# Mutating a minibinder against a BadM/Rrf2 regulator

The target is a BadM/Rrf2 family transcriptional regulator from Desulfoluna. Its site centers on a helix where leucines lie among positively charged arginines.

Target sequence: MKLSTKSRYGARILVELARHHATGIPLQVSEIARRQDIPMKYLEQLIRLLRLAGIVRSVRGPKGGHVLNVPPEEISLGRVVRLFEGQDELVECISSPETCIKATSCRFRQAWKEATDALYANLDQVKISDLMDPHSPTQK

Starting binder, 86 residues: DEEEREEEDEAYMEFSEEMIDLIERLIDEGAPSEELRRALAILRAMGLILYEMQQRAESKEQYDRIDDMLDRIEELIDRIEDRLAQ

Backbone model:
């Protein structure tokens, strides 16, 4: 499986906000865009989704910006991937069983469901707080 | 079918605009915290659906209309969160 650009950028945005979570200092969109090398318009759309999901909160005013609304140890990578991938599962049959008209596809559907479940089980074990290591490959 | 999806999308956008107006009035009228939490859940769920609809919008007019609704939703979410933090 290949993670979309949305999921990769989404995780990077959240890691950046997590690094500043303890200070309580909001980050401006321009600062996040510069640090993470994300196009501004694209970043604004990704942050909008994170705000709608309740993961990020805005702080108004001249010293405003964005902060995490949820502790970084409570944000799993699986939650992030589900949010940004939506219903783009490995196989449509997993999310919409009624599109699999024949019972003979049950073994195939079950195998892909088990693979999907195992993927998310592993992703759910990784928290945004775990990714804050400055020596991670994505940081270097 | 494309025409059926467009009718469903339009109906949802009209419903959403009415709900945004209602929630704004609830906030303005000083609704209690429990009502604000329910409104927040509604705004978030509605916003996620509209966000997905915006990503597949085929016209600038539809995109911009949804963008305006999302701007209003985000403002109302911020107002509720500020109120609940008190």
């Amino acid at each position: 499986m290949k993670l979309s650009t949305k999921s990769r950028y989404g995780a990077r945005i959240l890691v950046e906000l997590a690094r500043h979570h303890a200070t309580g200092i909001p980050l401006q969109v321009s600062e996040i865009a510069r640090r993470q090398d994300i196009p501004m318009k694209y970043l604004e759309q990704l942050i909008r989704l994170l705000r709608l999901a309740g993961i990020v909160r805005s702080v108004r005013g001249p010293k405003g910006g964005h902060v995490l609304n949820v502790p970084p140890e409570e944000i799993s990578l699986g939650r992030v991937v589900r949010l940004f991938e939506g219903q783009d599962e490995l196989v449509e049959c997993i999310s919409s069983p009624e599109t699999c008209i024949k019972a003979t596809s049950c073994r195939f559907r079950q195998a892909w469901k088990e693979a999907t479940d195992a993927l998310y089980a592993n992703l759910d074990q990784v928290k945004i707080s775990d990714l804050m290591d400055p020596h991670s490959p994505t940081q270097k | 079918d494309e025409e059926e999806r467009e009718e469903e999308d339009e109906a949802y956008m009209e419903f959403s605009e009415e709900m945004i107006d209602l929630i704004e009035r609830l906030i303005d009228e000083g609704a209690p915290s429990e009502e604000l939490r329910r409104a927040l859940a509604i705004l978030r769920a509605m916003g996620l659906i509209l966000y997905e609809m915006q990503q597949r919008a085929e016209s600038k007019e539809q995109y911009d209309r949804i963008d305006d609704m999302l701007d209003r939703i985000e403002e109302l979410i911020d107002r509720i969160e500020d109120r609940l933090a008190q």

The binder's second and third helices face target Q45, R48, L49, R51 and L52, with G54, R57 and R60 nearby. Every structure here is computed, and every binding outcome is a prediction from a modeled interface, not a measurement. All mutations are in the binder, and each mutant is built from and compared with the current lead, initially the starting sequence.

## L to K at position 48, Y to N at position 51

Modeling this pair suggests poorer binding. In the lead's second helix, L48 rests against target L52, while Y51 touches target Q45, R48, L49 and L52 and hydrogen-bonds to the Q45 backbone. The mutant has no reliable placement, plausibly because two polar side chains replace hydrophobic ones.

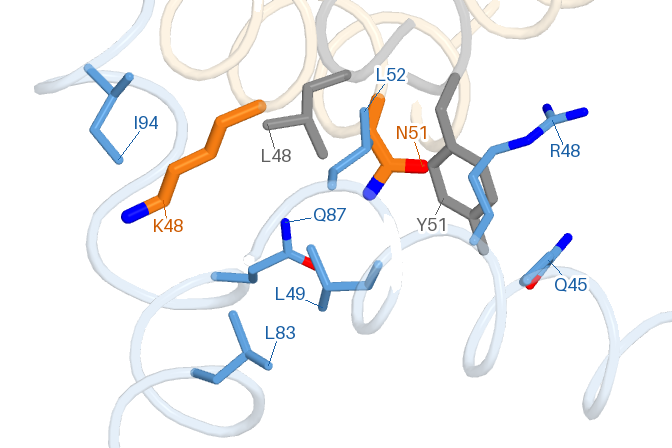
Binder Y51N and L48K near target Q45, R48, L49 and L52, with old side chains gray, new ones orange and target residues blue. Only one of the repeated predictions is pictured each time, with dashes for its possible hydrogen bonds; the discussion ignores those that don't recur across predictions.

## E to Q at position 74, D to E at position 82

After these third-helix mutations, the binder is predicted to bind more loosely. E74 lies against target R48 and R51, forming salt bridges with both, while D82 only grazes target R60. The mutant cannot be confidently docked. Neutral glutamine cannot form those bridges, which may explain the loss.

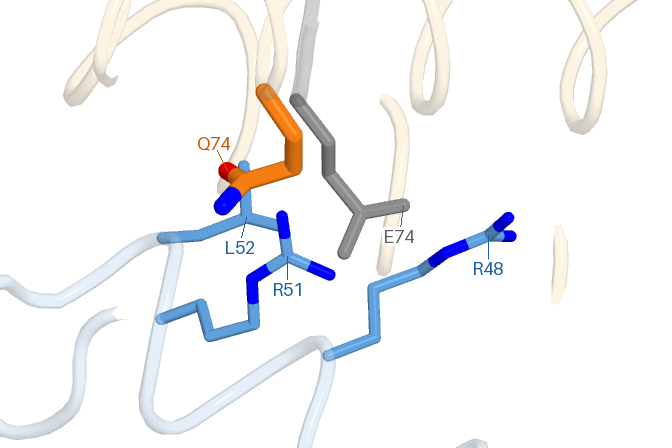
Binder E74Q beside target R48, R51 and L52.

## Y to A at position 51, Q to H at position 54

The predicted effect on binding is a probable impairment, and the mutant's position is uncertain. Alanine removes the ring that spans target Q45 to L52, whereas Q54 only brushes target Q45 and R48. The missing ring is the likelier cause, though the mutations are not separated.

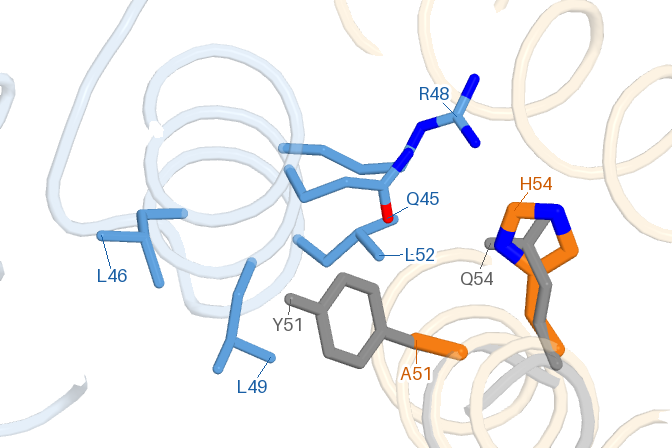
Binder Y51A and Q54H, overlaid on the earlier design's pose, near target Q45, R48, L49 and L52.

## E to L at position 74, D to E at position 82

Assuming the binder acquires both mutations, the complex is expected to be more stable. L74 gives up the salt bridges but still lies against target R48 and R51, and it also reaches target L52. E82 makes no lasting contact.

The earlier Q74 mutant also carries E82, so leucine accounts for the difference between them. Arginine has a hydrocarbon stalk beneath its charged tip, and covering those stalks along with L52 apparently outweighs the lost charge pairing. This mutant becomes the current lead.

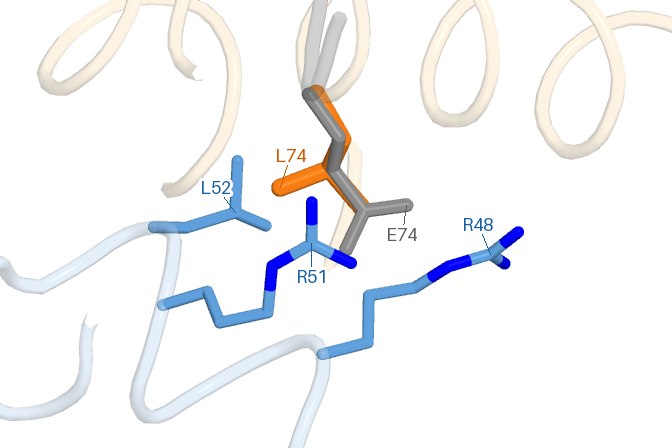
Binder E74L beside target R48, R51 and L52.

## I to V at position 20, Q to E at position 55

With this pair, binding rises, per the model. Position 20, in the first helix, has no consistent target contact either way. In the current lead Q55 only skims target K6, whereas E55 forms a salt bridge with it, and binder Q54 gains a hydrogen bond to target Q45. These polar contacts plausibly explain the gain, although V20 may contribute. Both mutations carry forward.

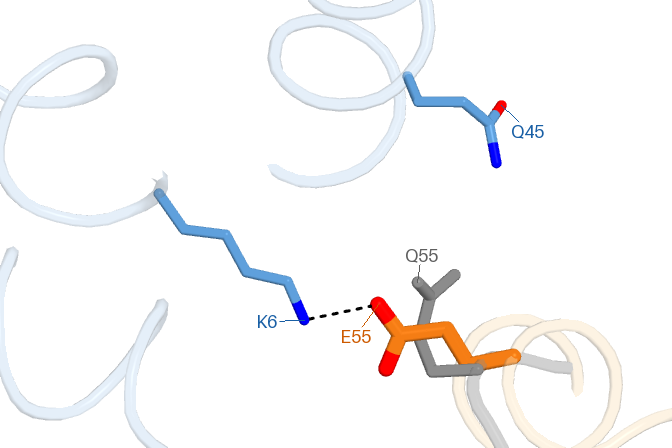
Binder Q55E beside target K6 and Q45.

## Y to F at position 51, E to Q at position 81

The predicted effect is that binding gets neither stronger nor weaker. F51 keeps the ring's contacts with target Q45, R48, L49 and L52 but loses the backbone hydrogen bond. In the third helix, E81 leans on target R57 and hydrogen-bonds to target N69, while Q81 scarcely reaches either. The lead stays unchanged.

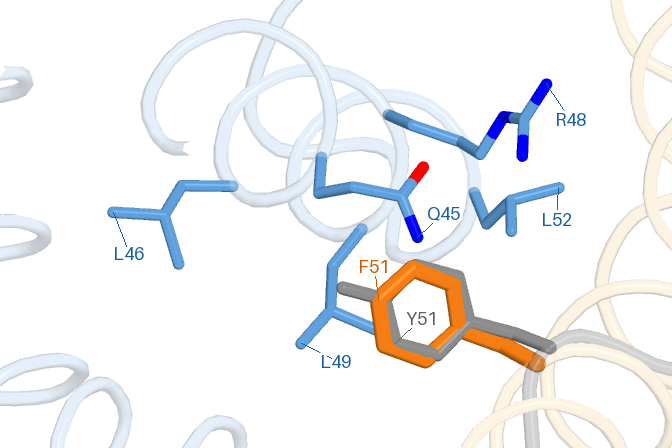
Binder Y51F near target Q45, R48, L49 and L52.

## R to K at position 44, R to Y at position 79

Modeling these mutations suggests poorer binding. R44, in the second helix, sits against target loop residue G54, whereas K44 only brushes G54 and L52. Position 79, in the third helix, goes from no stable contact to grazing target R60, and binder E81 loses its packing against target R57. Looser packing may be responsible, but neither mutation is isolated.

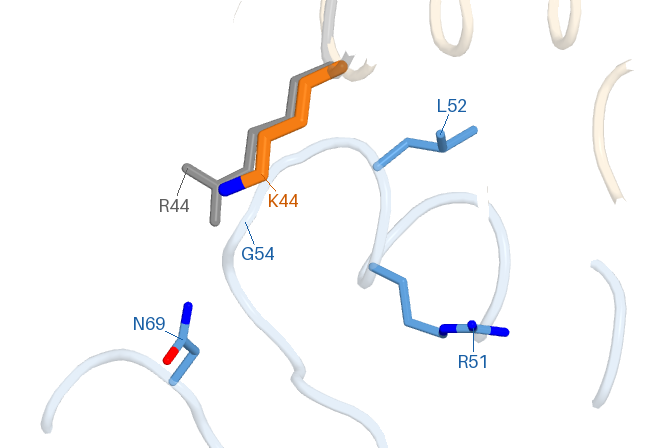
Binder R44K near target R51, L52, G54 and N69.

## R to M at position 44, D to E at position 71

After this pair, the binder is expected to bind more loosely. M44 keeps the contact with target G54 and adds target L52, while E71, in the third helix, preserves the aspartate's salt bridge to target R48. The contacts do not explain the decline.

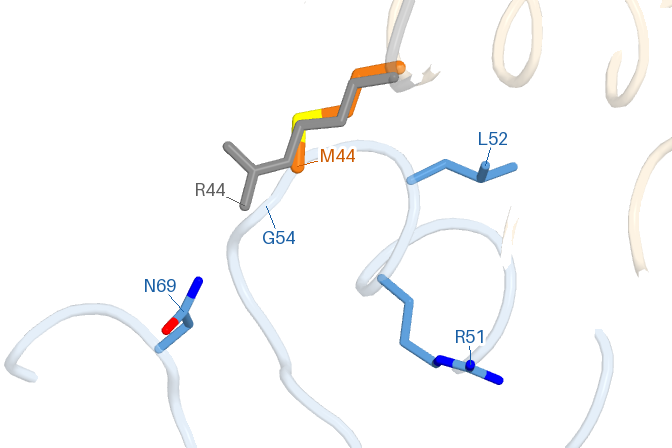
Binder R44M near target R51, L52, G54 and N69.

## Y to F at position 51

On its own, this mutation is a probable wash for predicted binding, and the lead is retained. Phenylalanine covers the same target residues as tyrosine but lacks the hydroxyl that bonds to the Q45 backbone. The ring therefore appears to matter more than the hydrogen bond.

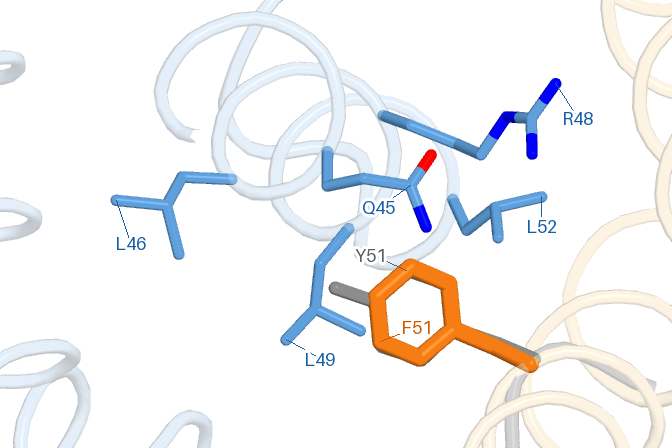
Binder Y51F alongside target Q45, R48, L49 and L52.

## S to P at position 33, Y to F at position 51

Assuming the binder takes both mutations, the complex is predicted to be about as stable as before. F51 again keeps the packing without the hydrogen bond. Neither serine nor proline at position 33, in the second helix, engages the target. Proline seems tolerated there but is not adopted.

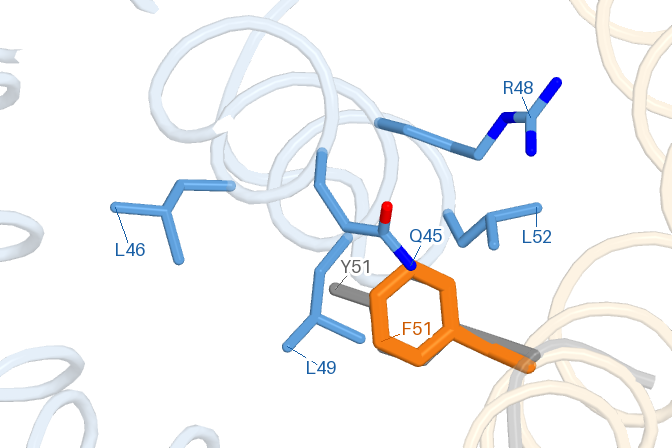
Binder Y51F with target Q45, R48, L49 and L52.

## R to N at position 44, L to E at position 74

With these mutations, binding drops sharply, per the model, and no dependable binding arrangement emerges. Glutamate removes the leucine that covers target R48, R51 and L52, while the short asparagine may not reach target G54 as R44 does. The starting design docks with E74, so that reversion alone may not explain the result.

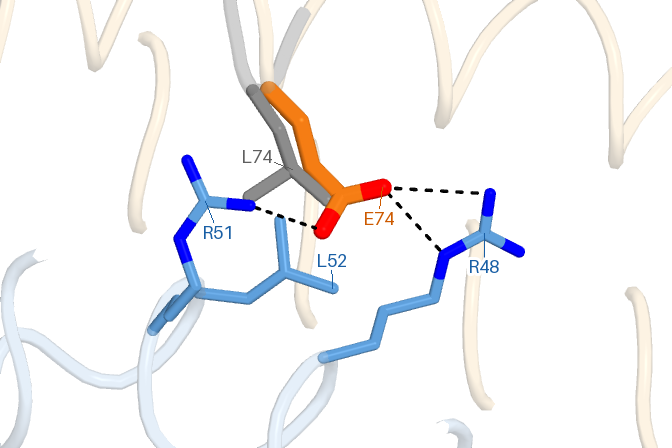
Binder L74E beside target R48, R51 and L52.

## L to S at position 48, D to W at position 67

The computed effect is that binding gets much weaker. Small, polar S48 keeps little of leucine's contact with target L52. In the third helix, W67 trades a salt bridge to target R48 for packing and a backbone hydrogen bond with that residue.

Binder E75 gains a salt bridge to target R60, but binder R44, Y51 and Q54 lose interactions with target G54, R48 and Q45, respectively. Such scattered changes suggest that the interface shifts.

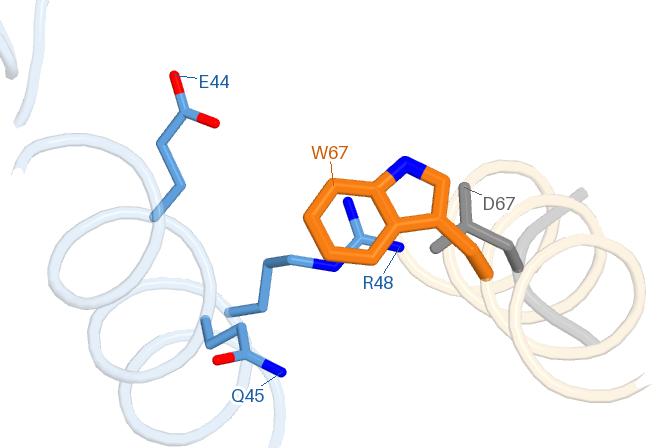
Binder D67W near target E44, Q45 and R48.

## Y to E at position 51, D to Q at position 67

Modeling this combination suggests far poorer binding, with no trustworthy placement on the target. E51 substitutes a charge for the ring that covers target L49 and L52, and Q67 removes a negative partner of target R48. Either loss could contribute.

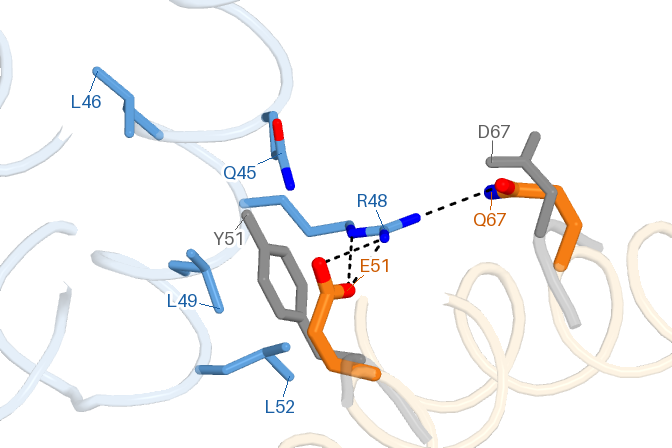
Binder Y51E and D67Q near target Q45, R48, L49 and L52.

## Q to K at position 54, Y to M at position 63

After these mutations, the binder is predicted to bind much more loosely. In the current lead, Q54 hydrogen-bonds to target Q45 and R48, whereas K54 brings a positive charge close to R48. In the third helix, M63 loses tyrosine's faint contact with target Q45. Repulsion and lost hydrogen bonds are the likeliest causes, though M63 is not tested alone.

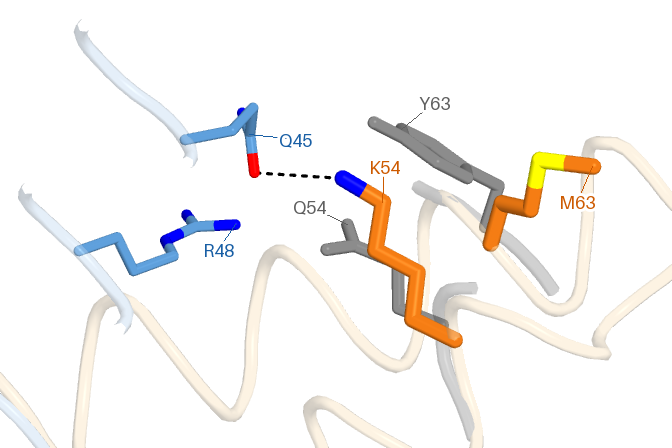
Binder Q54K and Y63M beside target Q45 and R48.

## L to I at position 74

The prediction for this mutation is a large impairment. I74 still meets target R51 and L52 but no longer packs against R48. Binder Q54 also loses its hydrogen bond to target Q45, and binder E81 its packing against target R57. Isoleucine branches closer to the backbone than leucine, so shape seems to matter here as well as hydrophobicity.

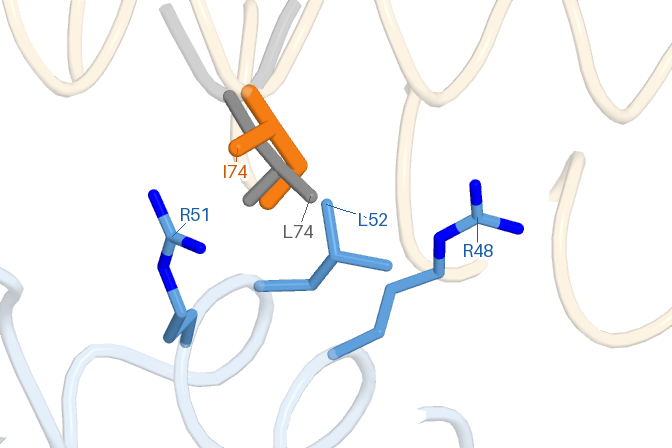
Binder L74I beside target R48, R51 and L52.

## M to E at position 19

Assuming the binder acquires this first-helix mutation, the complex is expected to be more stable. Neither side chain makes sustained target contact, so contacts do not explain the gain. Added negative charge might complement the basic site from a distance, but that is conjecture. This mutant becomes the current lead.

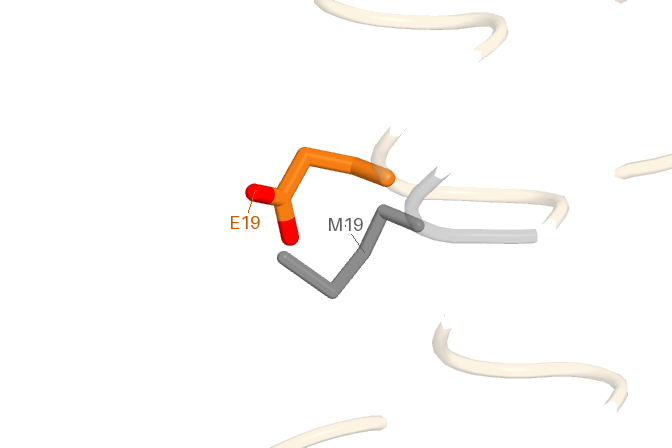
Binder M19E, with no target residue close enough to be drawn.

## What the target wants from a binder

The best design carries E19, V20, E55, L74 and E82. Its interface is confidently modeled, and its predicted binding is far better than the starting design's.

Final sequence: DEEEREEEDEAYMEFSEEEVDLIERLIDEGAPSEELRRALAILRAMGLILYEMQERAESKEQYDRIDDMLDRILELIDRIEERLAQ

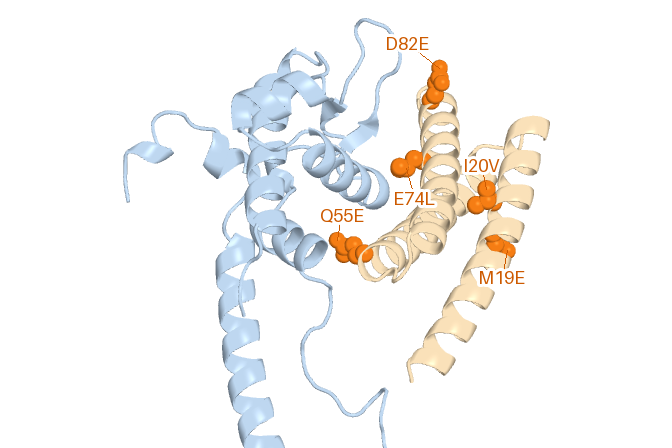
The whole final complex, with the target pale blue, the binder pale orange and side chains that differ from the start as orange spheres.

The predictions favor a hydrophobic center around target L49 and L52. It consists of an aromatic ring at binder position 51, either tyrosine or phenylalanine, and leucine at 74, supported by binder L48 and L70.

Around this center, the favored design pairs acids with the target's positive charges: binder E55 with K6, D67 and D71 with R48, and D78 with R51. Binder Q54 hydrogen-bonds to target Q45 and R48. At the edge, binder R44 rests on target L52 and G54, and binder E81 meets target R57 and N69.

The predictions most clearly disfavor isoleucine or glutamine at position 74. Evidence from paired mutations also argues against small or charged residues at 51, polar residues at 48, a positive charge at 54, and replacing R44 or D67.